# A minibinder against a Lar family protein

The target was a restriction alleviation protein of the Lar family from Acutalibacter, possibly a single domain of it.

Target sequence: MVELKSCPFCGGKAVVKTSSNSVDHCGLFSQLHSVSCSKCGATTSKTYKSEFRRDIDGFHVIHDGYEEAATDWNRRATE

Starting design: SLHHKFKGLSLSTMRLIQFIINMVKQLAEEVPMSDEQREAIIEAAESLPEIHNDPKLFDEFVEMIREVARDHPEKFEELFELLEELKRARQ

Predicted complex (target, then binder):
């Protein structure tokens, strides 16, 4: 739900960069996220982890690293 | 941006679709395929917020994935499981 603000340095489009996709044998899905500008490469210095679990009842958010990364980026954009 | 395309979706469905998009992009870099196939599966994956509730368009997307997965089926096992989960989340 959090919208990414434009890059504070060049006005370029911000994107979430995701890496380290992993799935374990117990159904835990994880990823690492940062936000960067698609034009100039400015980026959050910290990466944020998401954790999700898939079970018979569905796909569940355990920890939402997307929200954290977006919030970090948007805080910098207002500075 | 993609955030407006998620309007009306639960957080879980939104994060599932986002996970699927990122897996498709990762597999598109790792698995041999034509440039046309690579561009097509990425574009289709990015349209999932709009198309996942359309059975015909969703099934066409799954078939596109099956085609590129032909020679590397084990690399796509988790992606197919998540696509089935997204199908179950369909309203």
């Amino acid at each position: 739900m959090v919208e990414l603000k434009s890059c504070p340095f060049c006005g370029g489009k911000a994107v979430v960069k995701t890496s380290s996709n992993s799935v374990d044998h117990c159904g835990l899905f994880s990823q690492l996220h940062s936000v960067s500008c698609s034009k100039c490469g400015a980026t959050t210095s910290k990466t944020y982890k998401s954790e999700f679990r898939r079970d018979i009842d569905g796909f569940h958010v355990i920890h939402d690293g997307y929200e954290e990364a977006a919030t970090d980026w948007n805080r910098r954009a207002t500075e | 941006s993609l955030h407006h395309k998620f309007k009306g979706l639960s957080l879980s469905t939104m994060r599932l679709i986002q996970f699927i998009i990122n897996m498709v992009k990762q597999l598109a870099e790792e698995v041999p395929m034509s440039d046309e196939q690579r561009e097509a599966i990425i574009e289709a994956a990015e349209s999932l917020p709009e198309i996942h509730n359309d059975p015909k368009l969703f099934d066409e997307f799954v078939e596109m994935i099956r085609e590129v997965a032909r020679d590397h089926p084990e690399k796509f096992e988790e992606l197919f499981e998540l696509l089935e989960e997204l199908k179950r989340a369909r309203q």

All structures and binding effects described here were computed, not measured.

The 91-residue binder sat on the target mainly through helices 2 and 5. On helix 2, Leu16 and Phe19 lay against an aromatic patch that included target Phe29, Phe52 and Phe59, while Arg15 formed salt bridges with target Asp64 and Glu67. Helix 5 placed Glu81 and Glu85 against target Arg54.

## The Asn21 loop and the Arg54 strand

Step 1 changed methionine 23 to glutamate, and there was reason to expect stronger binding. Met23 had made no lasting contact, whereas Glu23 hydrogen-bonded to Asn21 in a target loop. Binder Asn22 and the Phe19 backbone also gained hydrogen bonds to Asn21, though Gln26 lost one. The carboxylate probably helped organize this polar network. The variant became the current lead.

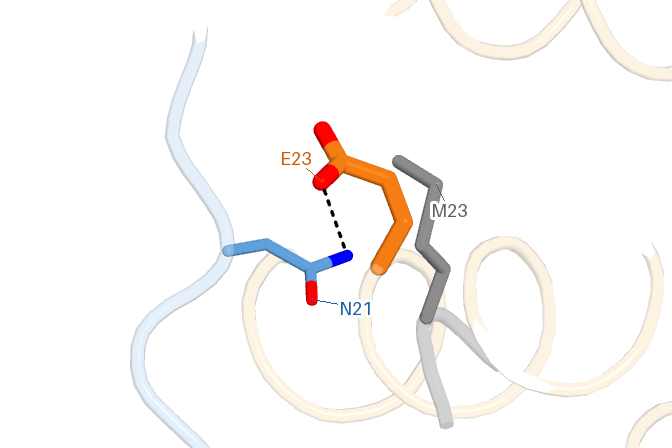
Methionine 23 to glutamate beside target Asn21, with the old side chain gray, the new one orange and the target blue. These views use one predicted model apiece and draw its polar contacts as dashes; the text counts only contacts that most of the models share.

Step 2 combined glutamate 85 to threonine with alanine 89 to serine, which left the predicted hold on the target tighter. Thr85, on helix 5, gave up a salt bridge but still rested on target Arg54 and Gly58. Binder Glu78 now paired with Arg54, and Phe19 reached target Phe59. Position 89 made no contact either way. A shorter residue at 85 may have let the surfaces settle together, though this step could not separate the substitutions. Both were carried forward.

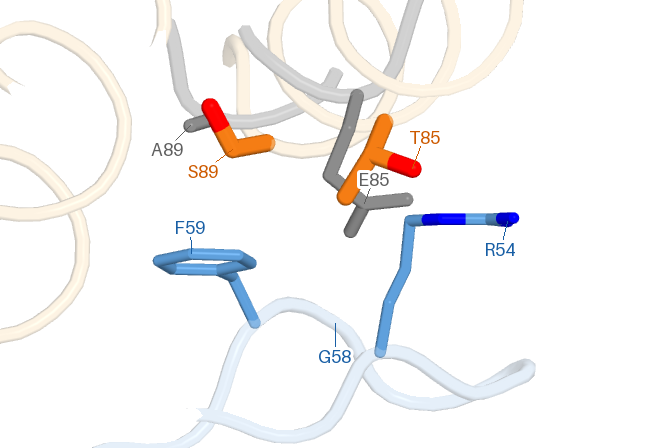
Glutamate 85 to threonine and alanine 89 to serine, with target Arg54, Gly58 and Phe59.

In step 3, glutamate 84 to aspartate, computed affinity was maintained. Neither acid engaged the target from this spot on helix 5, and the current lead stood.

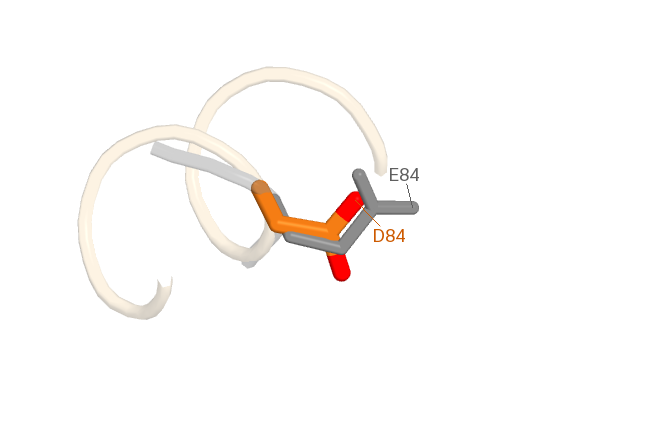
Glutamate 84 to aspartate, with no target residue near enough to draw.

## The central face and its surroundings

Step 4 paired arginine 15 to tyrosine with glutamate 23 to arginine, and much weaker binding was computed. No reliable bound arrangement emerged. Arg15 had lain against target Phe52, Val61 and Tyr66 while pairing with Asp64 and Glu67, and tyrosine could not supply that charge. Arginine at 23 could not accept a hydrogen bond from target Asn21. Either change might have been responsible, and both were dropped.

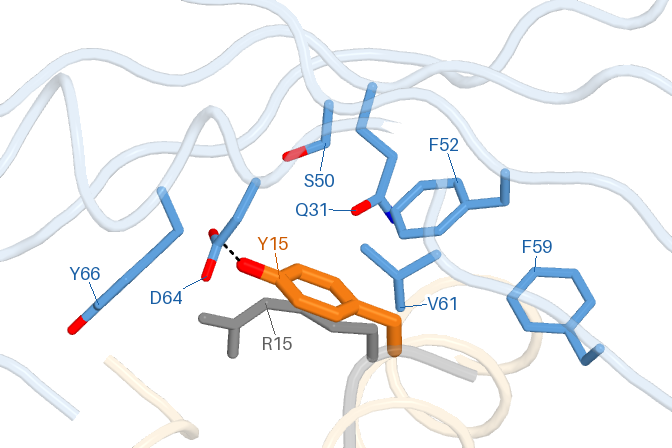
Arginine 15 to tyrosine among target residues including Phe52, Val61, Asp64 and Tyr66.

The predicted effect of step 5, isoleucine 41 to leucine, was neither stronger nor weaker binding. Both residues sat on helix 3, clear of the target. The substitution was not kept.

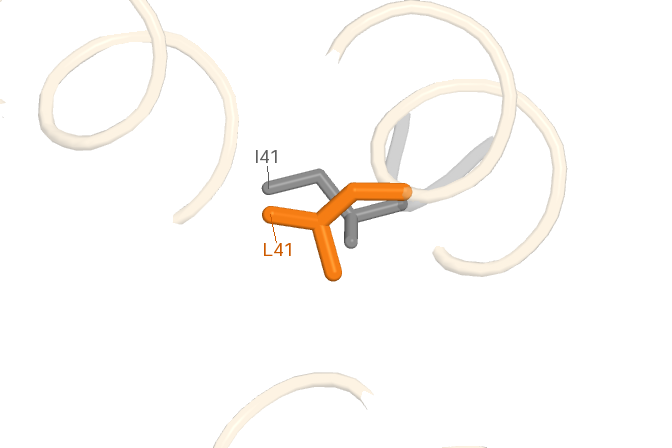
Isoleucine 41 to leucine, with no target residue within drawing range.

Step 6 made phenylalanine 19 to methionine and glutamate 78 to arginine, and far weaker binding was expected. The complex could not be modelled with confidence. Phe19 had touched target Asn21, Phe29, Ser30, Gln31, Phe52 and Phe59, a broad site that a flexible chain might fill poorly. Arg78 also put a positive charge where an acid had paired with target Arg54. The pair was rejected, with its separate effects unresolved.

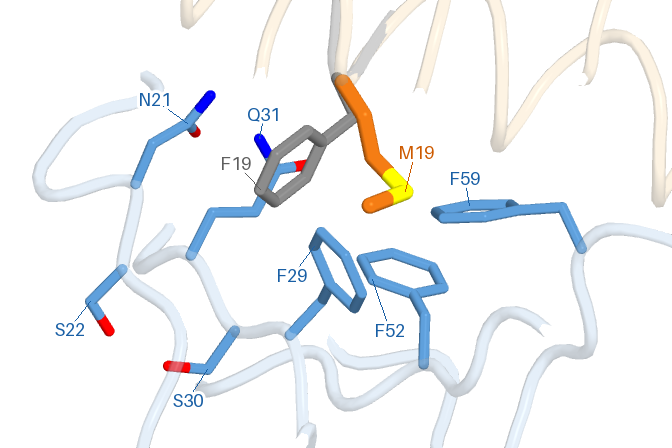
Phenylalanine 19 to methionine, overlaid on the earlier pose near target Asn21, Phe29, Phe52 and Phe59.

Step 7, phenylalanine 6 to serine, left the predicted hold as it was. The ring on helix 1 had only grazed target Met1, so serine's lack of contact apparently cost little. Phe6 stayed.

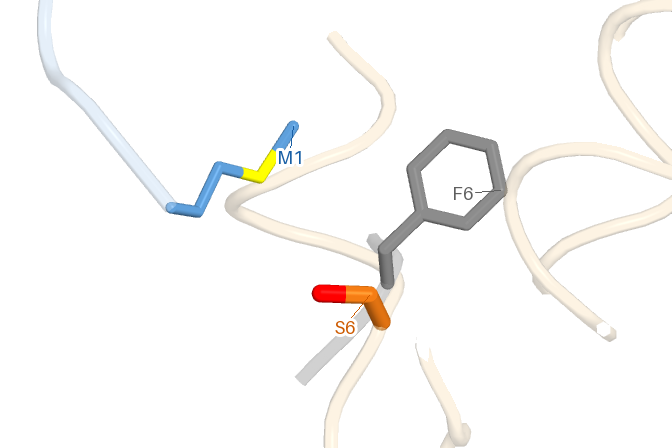
Phenylalanine 6 to serine near target Met1.

After step 8, glutamate 23 to isoleucine, predicted affinity fell sharply. Isoleucine made no stable contact, and target Asn21 lost its hydrogen bonds to binder position 23, Asn22 and the Phe19 backbone. Like the original methionine, this nonpolar residue seemed unable to support the network. Glu23 was retained.

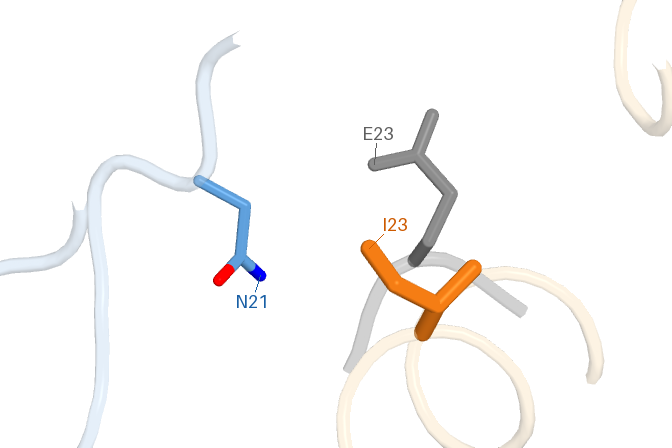
Glutamate 23 to isoleucine beside target Asn21.

For step 9, phenylalanine 6 to asparagine, essentially unaltered binding was computed. The faint contact with target Met1 disappeared, as did packing between binder Glu78 and target Val23. Neither seemed important here, and the current lead was unchanged.

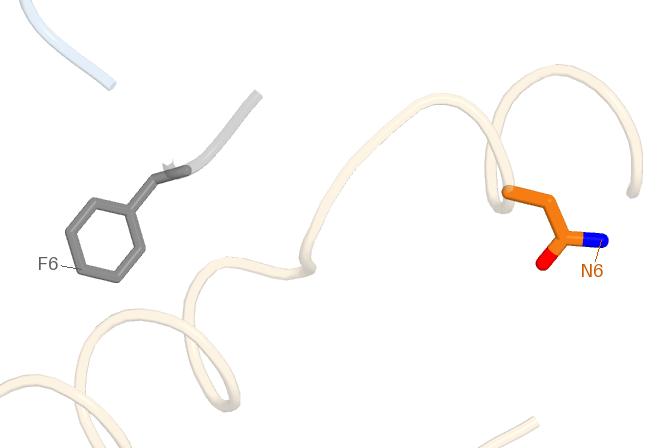
Phenylalanine 6 to asparagine, with the old binder overlaid on the new pose and no target residue close enough to show.

Step 10 joined leucine 16 to isoleucine with arginine 88 to lysine, and the predicted effect was weaker binding. Ile16 still met target Phe59, and Lys88 avoided Arg88's close approach to the like charge of target Arg54. These contacts did not explain the decline, although isoleucine's branching near the backbone may suit helix 2 less well. Neither was kept.

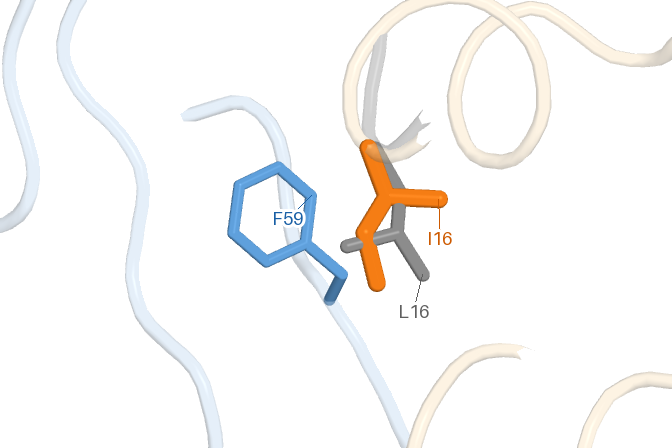
Leucine 16 to isoleucine against target Phe59.

With step 11, methionine 14 to valine, there was reason to expect about the same binding. The shorter residue on helix 2 only brushed target Met1, where methionine had packed, suggesting that this contact mattered little. Met14 remained.

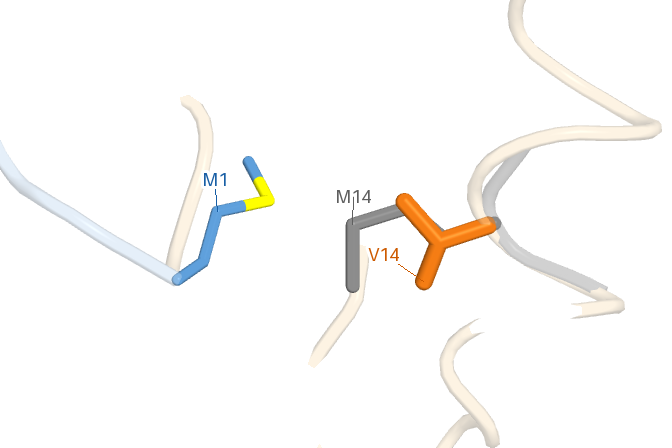
Methionine 14 to valine near target Met1.

## Along helices 2 and 5

Step 12 made leucine 11 to phenylalanine, glutamine 18 to glutamate, asparagine 22 to threonine and glutamate 81 to alanine, leaving the modelled hold looser. Phe11 added contact with target Asp64, and Glu18 stayed marginal. Thr22 lost the hydrogen bond to target Asn21, and Ala81 the salt bridge to Arg54. Binder Arg15 left Tyr66 and gained hydrogen bonds to target Gln31, His33 and Ser50. The lost polar pairs were plausible causes, but none was isolated, and the set was dropped.

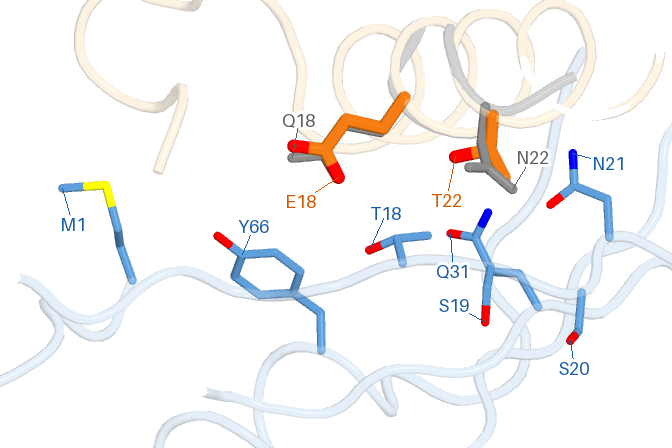
Asparagine 22 to threonine and glutamine 18 to glutamate, near target Thr18, Ser19, Asn21, Gln31 and Tyr66.

Step 13 brought serine 12 to proline, isoleucine 41 to leucine, alanine 44 to methionine and glutamate 84 to aspartate, and computed affinity increased. Position 12 traded a hydrogen bond to the target Phe59 backbone for packing on Val61, which binder Leu11 released. Binder Asn22 gained a hydrogen bond to the target Ser19 backbone, while Gln26 exchanged its bond to Ser20 for packing. The other three positions made no contact, and Leu41 and Asp84 had each been neutral alone. Proline, which often suits the start of a helix, was a plausible contributor, but an indirect effect of Met44 could not be excluded. All four entered the current lead.

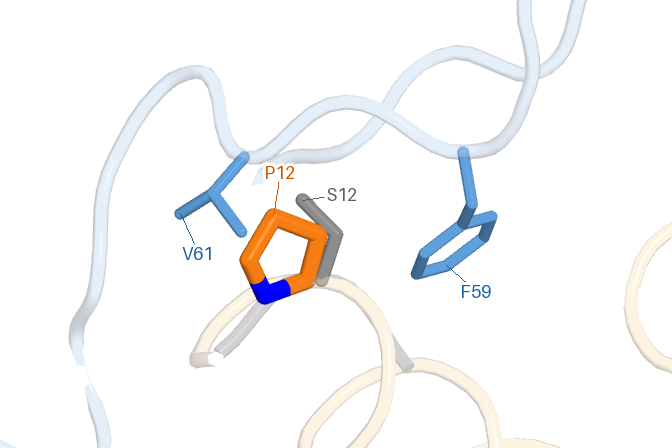
Serine 12 to proline beside target Phe59 and Val61.

Step 14 comprised glutamate 78 to arginine, glutamate 81 to alanine, leucine 82 to methionine and threonine 85 to leucine, and far weaker binding was computed. No dependable pose was found. Both salt bridges to target Arg54 were removed, and the residues facing target Phe59 and Gly58 were reshaped. Charge was a likely factor, though it was not tested alone. The set was discarded.

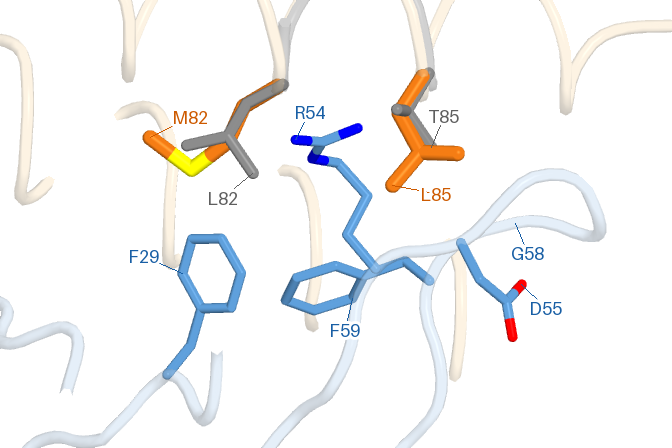
Threonine 85 to leucine and leucine 82 to methionine, overlaid on the earlier pose near target Phe29, Arg54, Gly58 and Phe59.

The predicted effect of step 15, threonine 85 to glutamate, was much weaker binding. The restored glutamate still touched target Arg54 and Gly58 and hydrogen-bonded to the Phe59 backbone, but formed no salt bridge. Binder Phe19 lost target Phe59, Asn22 lost its bond to Ser19, and Arg88 again approached Arg54. This reversal supported threonine as the useful substitution in step 2, perhaps because its compactness allowed better seating. Thr85 stayed.

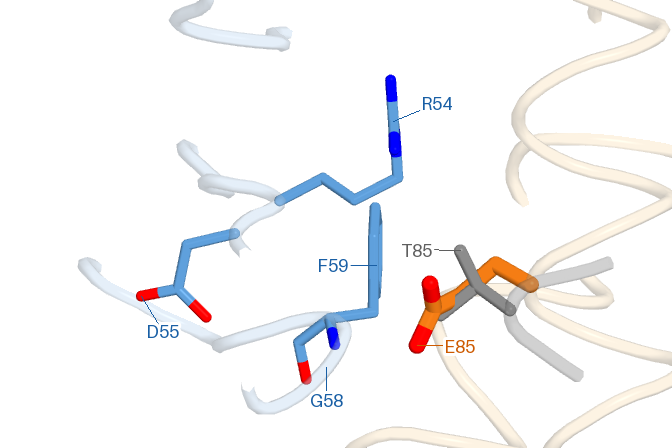
Threonine 85 to glutamate, with target Arg54, Asp55, Gly58 and Phe59.

After step 16, leucine 16 to tyrosine, far weaker binding was expected. The model no longer settled on a credible complex. Leucine had fitted against target Phe59, where a larger ring with a polar tip probably lacked room. Leu16 was kept.

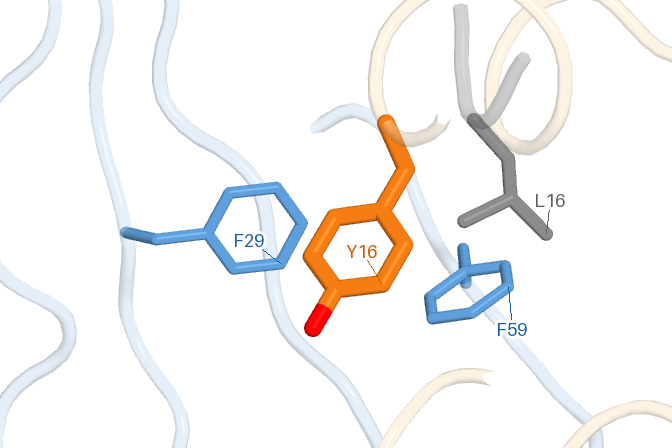
Leucine 16 to tyrosine near target Phe29 and Phe59.

## The rim and the aromatic patch

Step 17, phenylalanine 6 to leucine, left the predicted hold looser. In the current lead Phe6 now packed on target Met1, which leucine did not. Binder Phe19 also lost target Phe59, and contacts along the Asn21 loop shifted. Since serine and asparagine had been tolerated earlier, the ring may have mattered only in the newer design. It was retained.

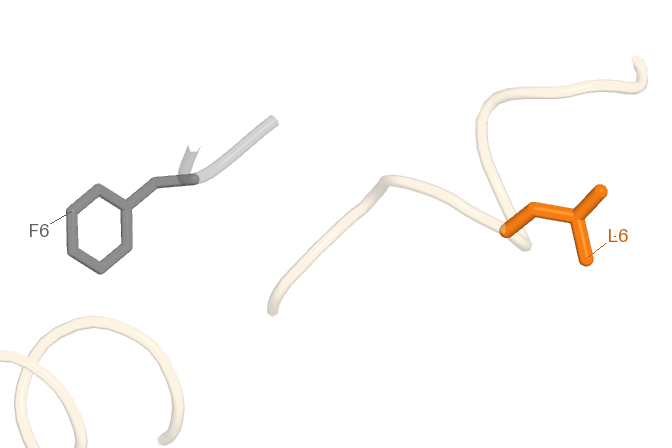
Phenylalanine 6 to leucine, with the old binder laid onto the new pose and no target residue near enough to draw.

Following step 18, phenylalanine 19 to leucine with glutamate 81 to serine, modelled affinity decreased. Leu19 kept most of the ring's partners but missed target Phe52, and Ser81 offered Arg54 a hydrogen bond in place of a salt bridge. Binder Leu82 and Thr85 also slipped off target Phe59 and Gly58, respectively. Either smaller side chain could have contributed, and neither was adopted.

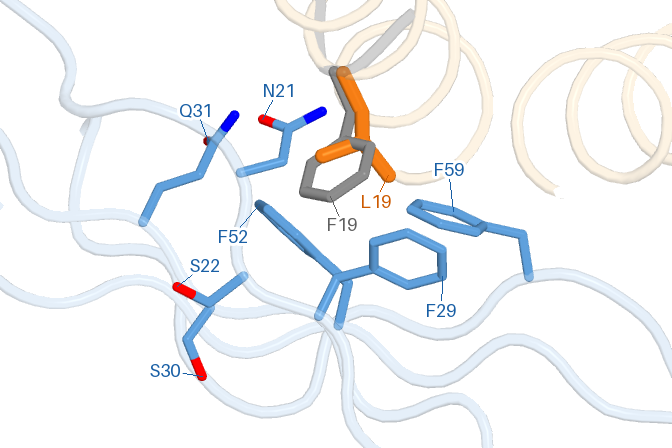
Phenylalanine 19 to leucine among target Asn21, Phe29, Gln31, Phe52 and Phe59.

Step 19 combined histidine 3 to phenylalanine, leucine 11 to lysine, methionine 14 to leucine and arginine 88 to tyrosine, and weaker binding was computed. Phe3 added target Glu3, Leu14 kept Met1, and Tyr88 made no contact. Lys11 packed on target Val61 and formed salt bridges with Asp64 and Glu67, already partners of binder Arg15. Binder Asn22 lost its bond to target Ser19. The contacts gave no clear explanation, and the current lead stood.

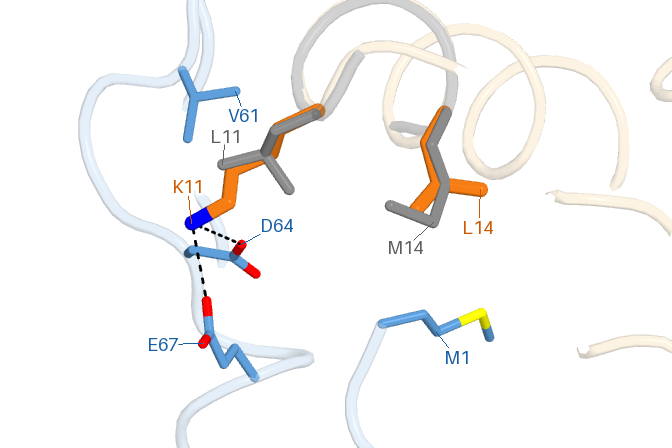
Leucine 11 to lysine and methionine 14 to leucine, with target Met1, Val61, Asp64 and Glu67.

## The resulting interface

The best design came from step 13. It differed from the start by Pro12, Glu23, Leu41, Met44, Asp84, Thr85 and Ser89, and had a confidently modelled interface and far stronger predicted binding.

Final design: SLHHKFKGLSLPTMRLIQFIINEVKQLAEEVPMSDEQREALIEMAESLPEIHNDPKLFDEFVEMIREVARDHPEKFEELFELLDTLKRSRQ

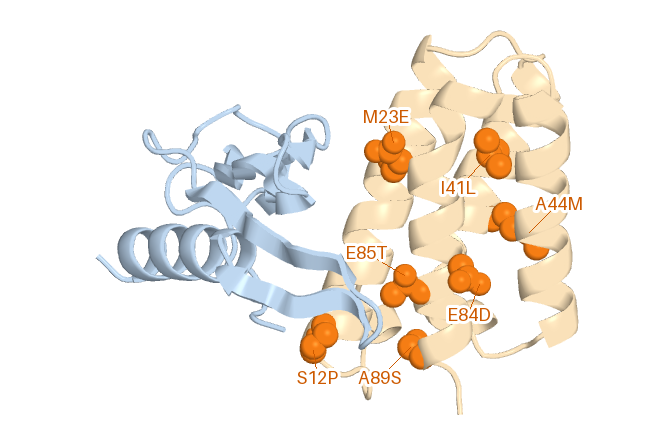
The final complex, with the target pale blue, the binder pale orange and side chains that differ from the start as orange spheres.

The predictions favored a hydrophobic center, with Phe19 spanning target Phe29, Phe52 and Phe59, and Leu16 and Leu82 against Phe59. Around it they favored a positive Arg15 for target Asp64 and Glu67, acidic Glu78 and Glu81 for target Arg54, and polar Asn22 and Glu23 for the Asn21 loop, although several of these were only varied in combination. A compact Thr85 suited the spot over target Gly58, and the best design had Pro12 on target Val61 and Phe6 on Met1.

They argued against tyrosine at 16, a nonpolar residue at 23 and glutamate at 85, and less directly against losing the ring at 19 or the charges at 15, 78 and 81. Added contacts at the rim did not make up for disturbances elsewhere, and conservative substitutions at 14, 41 and 84 made little predicted difference on their own.